The target is epoxyqueuosine reductase QueH, from bacteria.

Target sequence: MNKEKLLLHSCCAPCAAYIAGKLAKDFILTLFFYNPNIQPKYEYTRRLSEIKRFAKAKGIGLIEAEYDAPDWFNRTVDHAADPEKGGRCGICFSKRLEKTARFAKENNFDIWGTTLTISPHKSASVINCIGKNLEDEYNIAFLESDFKKQDGFKKSMEIARVYDFYRQDYCGCLYSQIRK

Starting nanobody, numbered sequentially along its chain: EVQLVESGGGLVQPGGSLRLSCAASGFDDFRKSTIHWVRRAPGKGEELVARIYPRDGSTYYADSVKGRFTISADISKNTAYLQMNSLRVEDTAVYYCARGPGKIYSENGLYLLFHWGQGTLVTVSS

The predicted pose of the binder on its target:
């Protein structure tokens, strides 16, 4: 009867839409948009606009956190040359997940999670390890997940087609746009 | 301690006007909270009337009040206002000021409002 309040870190509308559909029966869901990694600001605004449209259509709560891109750059500058999935991506995940865990604890959520594990380019084991460490640090439950399972990414792209969502072509950070 | 104190309620005839105030204190940054006016009519549930994110002035209005009510904020006084014009009998309710953290976009986000005032009664009657 008393569903737990879940704060779900969300990076884009297609992923959030698929995962929200999986979780809405079990939780009172709030989407948390905290993605200082997304550059330029135009791309950030575009992705935010799409998730706003989805949240409105479904009556789901949406909170936008501060776009603190300068702090993100300060933490990642020494890792600019790292390969994708290297140390820079670990710092990026840690910053976004830590903000989410702290926000959830400070604002009376019961549990928190992330959409990041849906991406075929992101390690669920790394993301879940970070999340479990933050669960212990902040004493707030983390929803361990691998949303890639059961064709999750493919299903999220089908939802993007149905809603006519913008389909992004890079993770969001400028380092990932460098030619590879 | 977070406090939200409403004022400005009262008895008014249909077609009249009232201005409600919500003085906020006890939290670090008034600008980074979404301030809401929520009303509860007799025998009814809570209805979001309007909200404002003071940092950028973003607003939302319920369809039932659009064009008649205006929400605003004075950051220097940590105060939000609800100007209510062209009042109708069906606007009779206890009006609450409520605060949720961050910039809230949902029209149905009342469950995100963790801090509430005591309410101020607005009665619209002949």
């Amino acid at each position: 009867m008393n569903k737990e309040k879940l704060l779900l870190h969300s990076c884009c509308a297609p992923c959030a839409a698929y995962i929200a559909g999986k979780l809405a029966k079990d939780f009172i869901l709030t989407l948390f948009f905290y993605n200082p990694n997304i550059q330029p600001k135009y791309e950030y605004t575009r992705r935010l606009s799409e998730i706003k449209r989805f949240a409105k259509a479904k009556g789901i709560g949406l909170i936008e956190a501060e776009y603190d891109a300068p702090d993100w750059f300060n933490r990642t500058v020494d890792h600019a040359a790292d390969p994708e999935k290297g140390g820079r991506c670990g710092i990026c995940f840690s910053k976004r997940l830590e903000k989410t865990a702290r926000f959830a604890k400070e604002n009376n959520f019961d549990i928190w999670g992330t959409t990041l594990t849906i991406s075929p380019h992101k390690s669920a084991s790394v993301i879940n390890c970070i999340g479990k460490n933050l669960e212990d640090e902040y004493n707030i439950a983390f929803l361990e997940s691998d949303f890639k399972k059961q064709d999750g990414f493919k299903k999220s792209m089908e939802i993007a087609r149905v809603y006519d969502f913008y389909r992004q072509d890079y993770c969001g950070c400028l380092y990932s746009q460098i030619r590879k | 301690e977070v406090q939200l104190v409403e004022s400005g309620g009262g008895l008014v005839q249909p077609g009249g006007s009232l201005r409600l105030s919500c003085a906020a204190s006890g939290f670090d940054d008034f600008r980074k909270s979404t301030i809401h006016w929520v009303r509860r009519a007799p025998g009814k549930g809570e209805e979001l009337v309007a909200r404002i994110y003071p940092r950028d002035g973003s607003t939302y209005y319920a369809d039932s009040v659009k064009g008649r009510f205006t929400i605003s904020a004075d950051i220097s006084k940590n105060t939000a206002y609800l100007q209510m014009n062209s009042l109708r009998v069906e606007d009779t309710a206890v009006y609450y000021c409520a605060r949720g953290p961050g910039k809230i976009y949902s029209e149905n986000g009342l469950y995100l409002l963790f801090h509430w005032g005591q309410g101020t009664l607005v009665t619209v009657s002949s």

All structures and binding outcomes here are computed predictions, not laboratory measurements.

Q: Could Y to L at position 105 give the binder a tighter hold on the target?

A: Yes, a tighter hold is predicted, and this variant becomes the parent, the design that further replacements build on. In CDR3, Y105 rests against target K52, L62 and E64. Leucine gives up the K52 contact and a hydrogen bond to E64, but keeps the backbone bond to L62 and reaches target L48, suggesting a better hydrophobic fit. Binder K103 gains a salt bridge to target E64, while binder K32 loses one to target E66.

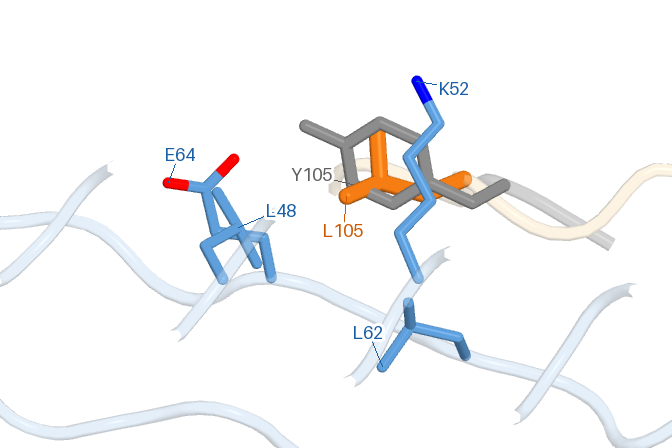
Y to L at position 105, with the old side chain gray, the new one orange, and target L48, K52, L62 and E64 blue. These views use one predicted model apiece and draw its polar contacts as dashes; only those that persist from model to model count as bonds in the text.

Q: Does Y to D at position 111 improve recognition of the target?

A: No, predicted recognition worsens, so the parent stays. This CDR3 tyrosine lies against target I28 and hydrogen-bonds to T30 and the backbones of L29 and G61. Aspartate only grazes I28 and is probably too short to reach the other partners.

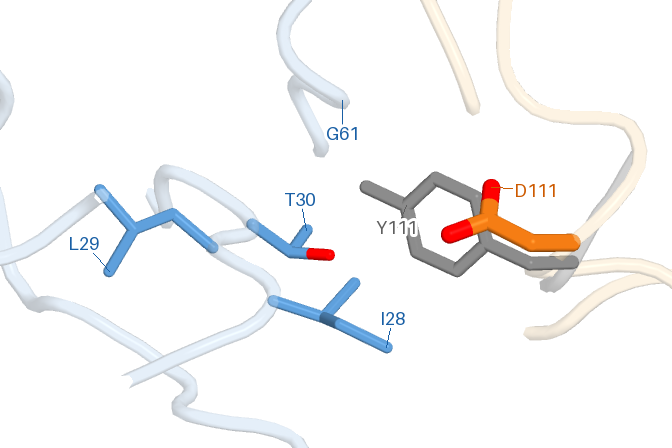
Y to D at position 111, with target I28, L29, T30 and G61.

Q: What are P to V at position 101 and I to E at position 104 likely to do to binding?

A: Greatly diminish it, the prediction says, and neither is kept. In the parent's CDR3, P101 sits against target F103 and N107, while I104 brushes target L62 and I63. The variant cannot be placed reliably on the target. Losing proline's rigidity or putting charge near hydrophobic residues could each be responsible.

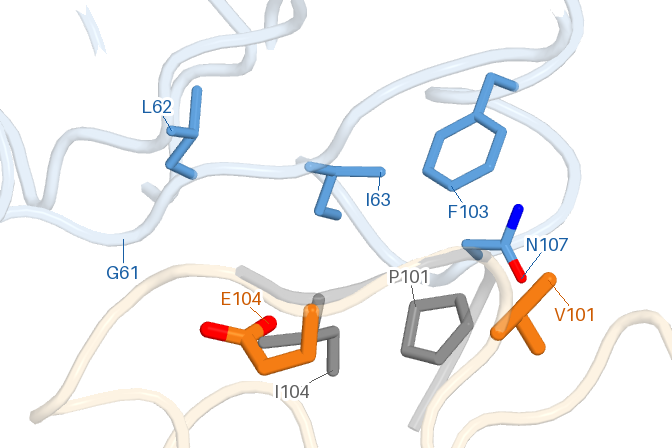
P to V at position 101 and I to E at position 104, overlaid on the parent's pose, with target G61, L62, I63, F103 and N107.

Q: Where does the variant with R to G at position 55 and F to D at position 114 land relative to the parent?

A: Above it in predicted binding, and both replacements carry forward. R55 in CDR2 forms a salt bridge with target E66, and F114 in CDR3 touches target N107 and N108. Neither new residue makes a lasting contact, so the contacts do not explain the gain, and neither replacement can be credited alone.

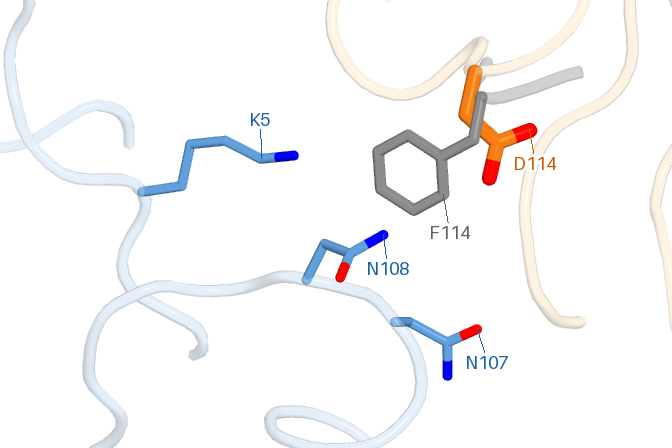
F to D at position 114, with target K5, N107 and N108.

Q: True or false: the variant with L to R at position 105 binds less tightly than the parent.

A: True, it is predicted to bind less tightly, and leucine stays. Arginine forms a salt bridge with target E64, but loses target L48 and brings its positive charge close to target K52. Repulsion and lost packing may outweigh the new bridge. Binder P101, Y111 and L112 also lose contacts.

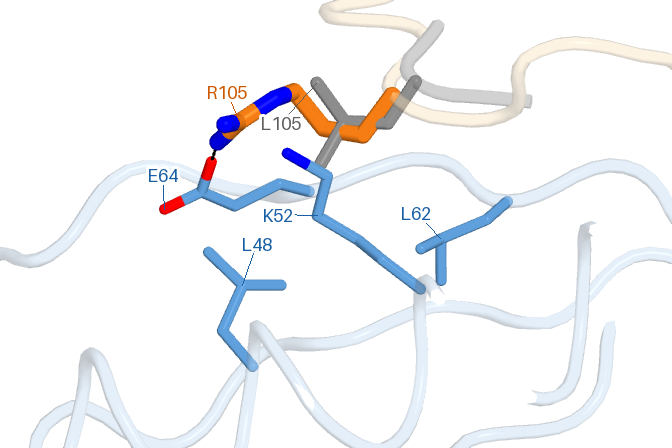
L to R at position 105, with target L48, K52, L62 and E64.

Q: Could G to L at position 102 and E to Y at position 107 give the binder a tighter hold?

A: No, the modelled hold is looser, and the parent stands. In CDR3, leucine adds packing against target F32, I63, A65 and F103, where glycine makes little contact. Tyrosine still touches target K56 but cannot form glutamate's salt bridge with it. Binder L105 also loses target L48. These losses may outweigh the added packing, though the two replacements' effects cannot be separated.

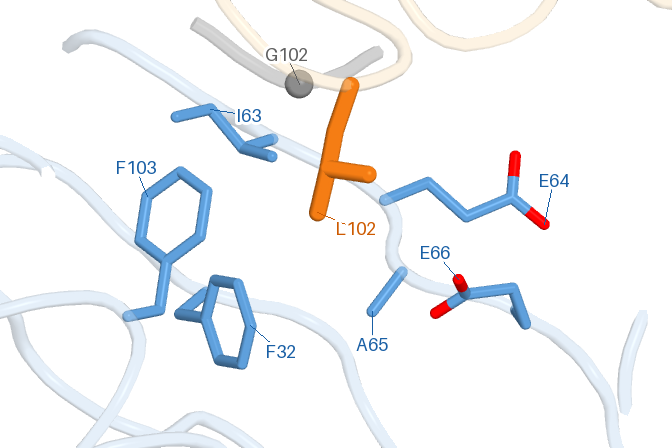
G to L at position 102, with target F32, I63, E64, A65, E66 and F103.

Q: Does G to L at position 102, together with L to Y at position 112, improve recognition?

A: No, computed recognition worsens sharply, and both are dropped. The parent's L112, in CDR3, nestles against target T30 and F109, and its G102 skims target I63 and F103. No dependable binding arrangement emerges for the variant. Either larger side chain, or both, may crowd the interface.

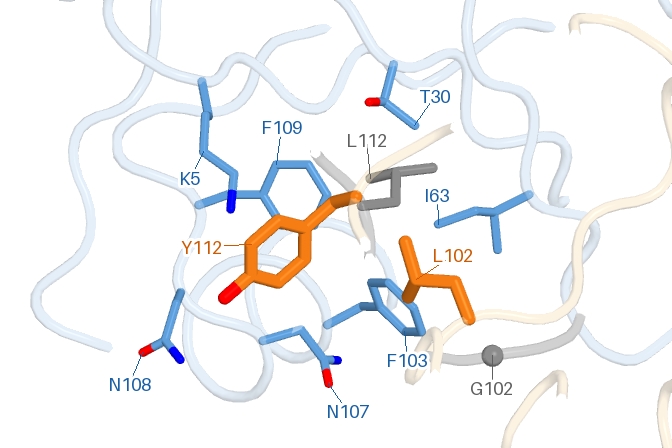
G to L at position 102 and L to Y at position 112, overlaid on the parent's pose, with target residues including T30, I63, F103 and F109.

Q: What are K to T at position 103 and Y to D at position 111 likely to do to binding?

A: They are predicted to diminish it greatly, so the parent remains. K103 in CDR3 holds target E64 through both a backbone hydrogen bond and a salt bridge. Threonine lacks the charge for that bridge, which plausibly compounds the harm already seen with aspartate at 111. The variant's placement is too uncertain to read contacts from.

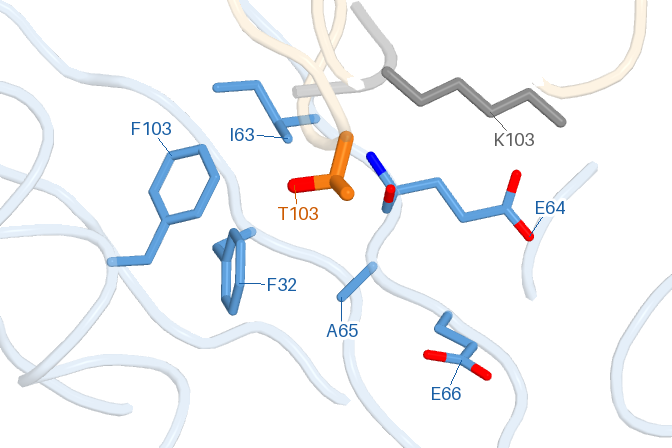
K to T at position 103, overlaid on the parent's pose, with target F32, I63, E64, A65, E66 and F103.

Q: Where does the variant with L to F at position 105 land relative to the parent?

A: Below it in predicted binding, so leucine is retained. Phenylalanine keeps target K52, L62 and E64 but misses L48, as tyrosine and arginine do. Neighboring binder S106 also loses its hydrogen bonds and packing with target L62. Leucine's compact, branched shape seems to matter beyond hydrophobicity alone.

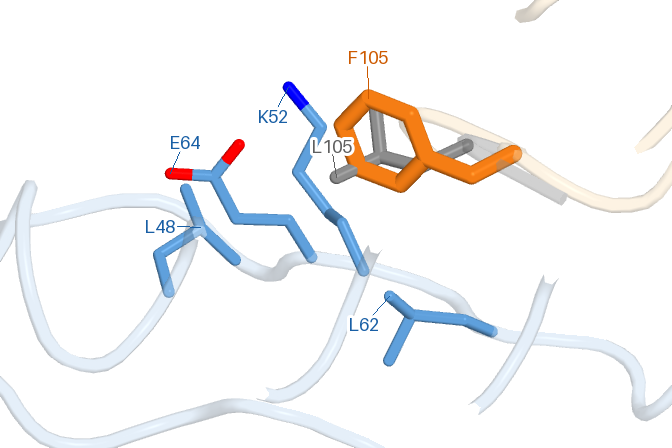
L to F at position 105, with target L48, K52, L62 and E64.

Q: True or false: the variant with K to G at position 103 binds less tightly than the parent.

A: True, it is expected to bind far less tightly and is set aside. Glycine removes the side chain that pairs with target E64, and no convincing complex is predicted. Lost charge or a floppier loop could account for this.

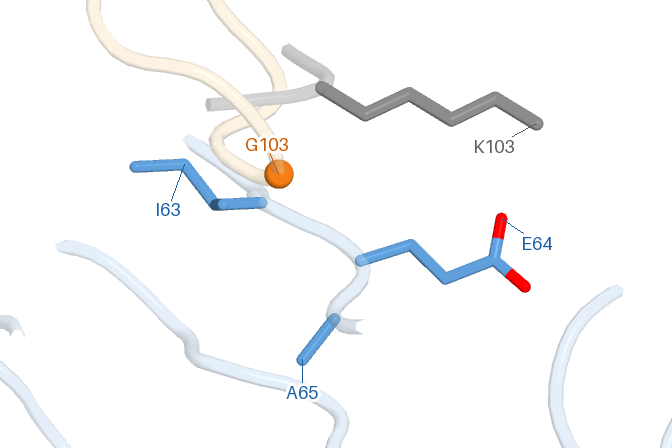
K to G at position 103, overlaid on the parent's pose, with target I63, E64 and A65.

Q: Could K to A at position 103 give the binder a tighter hold?

A: No, the predicted hold is far looser, and lysine stays. Again the binder finds no reliable placement. Alanine removes the charge without adding glycine's flexibility, which points to the lysine side chain, and probably its salt bridge to target E64, as the important feature.

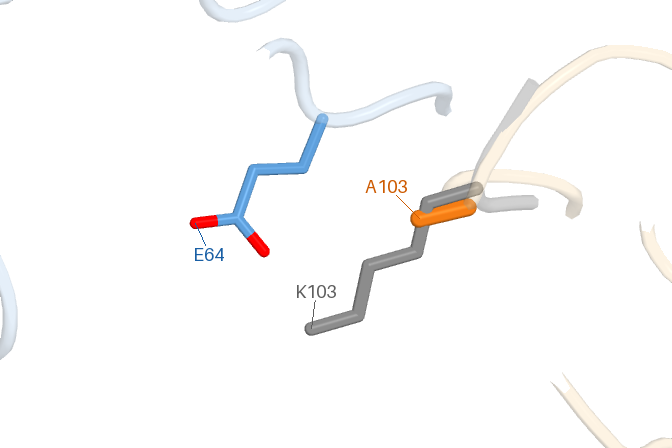
K to A at position 103, overlaid on the parent's pose, with target E64.

Q: Does Y to D at position 53 improve recognition of the target?

A: No, modelled recognition is much worse, and the parent is unchanged. Neither residue at this CDR2 position touches the target consistently. Yet binder K103 loses its salt bridge to target E64, and binder S106 and Y111 lose hydrogen bonds to the target's backbone. Y53 may help support the shape of CDR3.

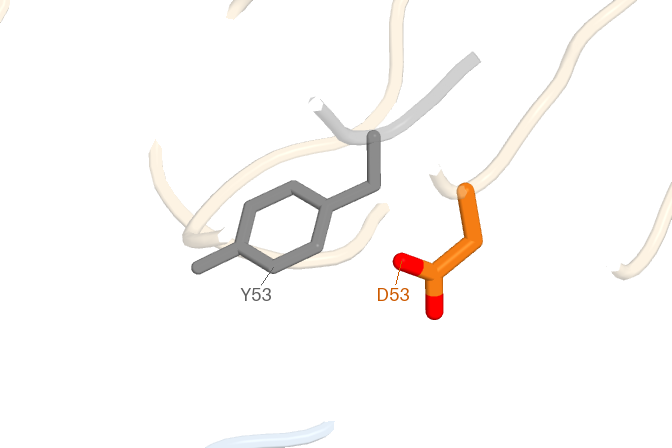
Y to D at position 53, with no target residue near enough to draw.

Q: What is G to V at position 109 likely to do to binding?

A: Enhance it, according to the prediction, and this variant becomes the parent. Neither glycine nor valine at this CDR3 position keeps contact with the target. Binder N108 gains a hydrogen bond to the backbone of target G59, while binder S106 loses its backbone-to-backbone bond with target L62, and Y111 its bond to target G61. Valine may stiffen the loop, but the contacts alone do not explain the gain.

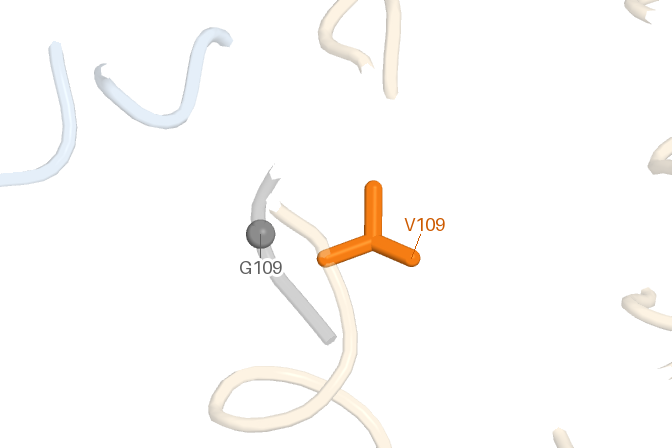
G to V at position 109, with no target residue near enough to draw.

Q: Where does the variant with P to E at position 101 and S to L at position 106 land relative to the parent?

A: Far below it in computed binding, and neither is kept. Glutamate touches target F103 and N107 as proline does. Leucine at CDR3 position 106 reaches target A55 and K56, but forfeits serine's contact with G61 and hydrogen bond to the L62 backbone. That lost bond, or charge beside the target's aromatic ring, could be the cause.

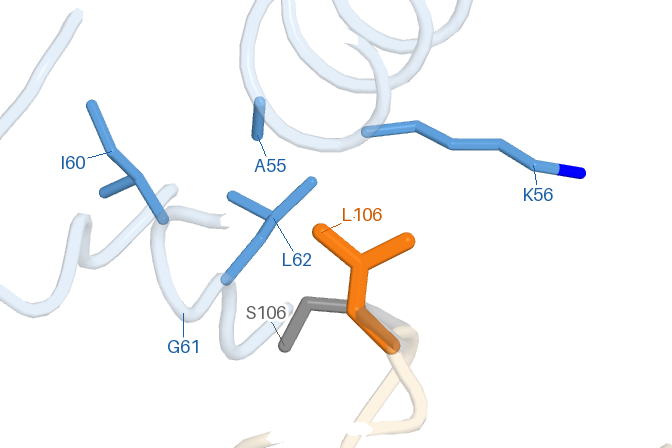
S to L at position 106, with target A55, K56, I60, G61 and L62.

Q: True or false: the variant with Y to F at position 111 binds less tightly than the parent.

A: True, weaker binding is predicted, and tyrosine stays. Phenylalanine still lies against target I28, but the hydrogen bonds to T30 and the L29 backbone disappear. Since the side chains differ only by a hydroxyl, those bonds very likely contribute.

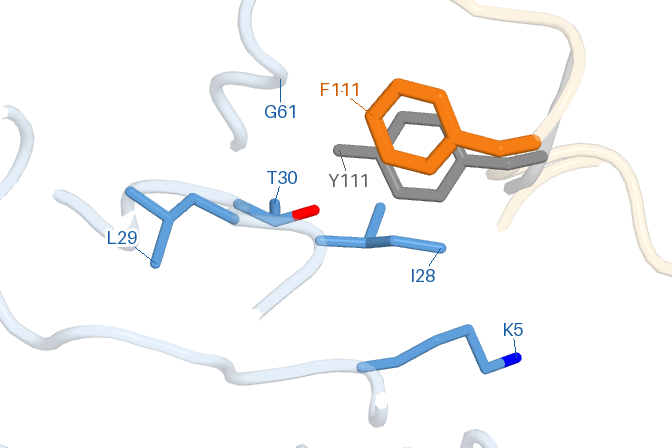
Y to F at position 111, with target K5, I28, L29, T30 and G61.

The best design overall is predicted to bind far better than the start. It carries R to G at position 55, Y to L at position 105, G to V at position 109 and F to D at position 114.

Final sequence: EVQLVESGGGLVQPGGSLRLSCAASGFDDFRKSTIHWVRRAPGKGEELVARIYPGDGSTYYADSVKGRFTISADISKNTAYLQMNSLRVEDTAVYYCARGPGKILSENVLYLLDHWGQGTLVTVSS

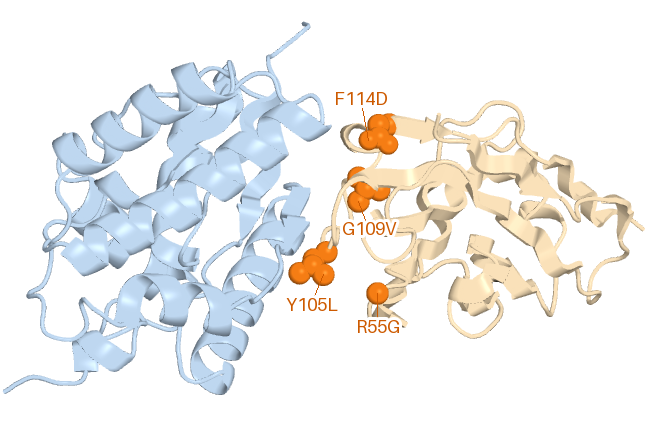
The final complex, with the target pale blue, the binder pale orange, and side chains that differ from the start as orange spheres.

The predictions favor a binder whose CDR3 hydrogen-bonds along the target strand containing L62 and E64. They favor lysine at binder position 103 to pair with target E64, leucine at 105 to reach target L48, and tyrosine at 111 for both its ring and its hydroxyl. Binder Y53 and V109 seem to help indirectly.

The rest of the modelled interface is less directly tested. Binder P101 and L112 supply nonpolar packing against target F103 and F109, binder S106 and N108 offer hydrogen bonds to the target's backbone, and binder E107 sets a negative charge against target K56.

The predictions argue against aromatic residues or arginine at binder position 105, small neutral residues at 103, and aspartate at 53 or 111. Replacing P101 or adding bulk at 102, 106 or 112 also looks risky, although that evidence comes only from paired replacements.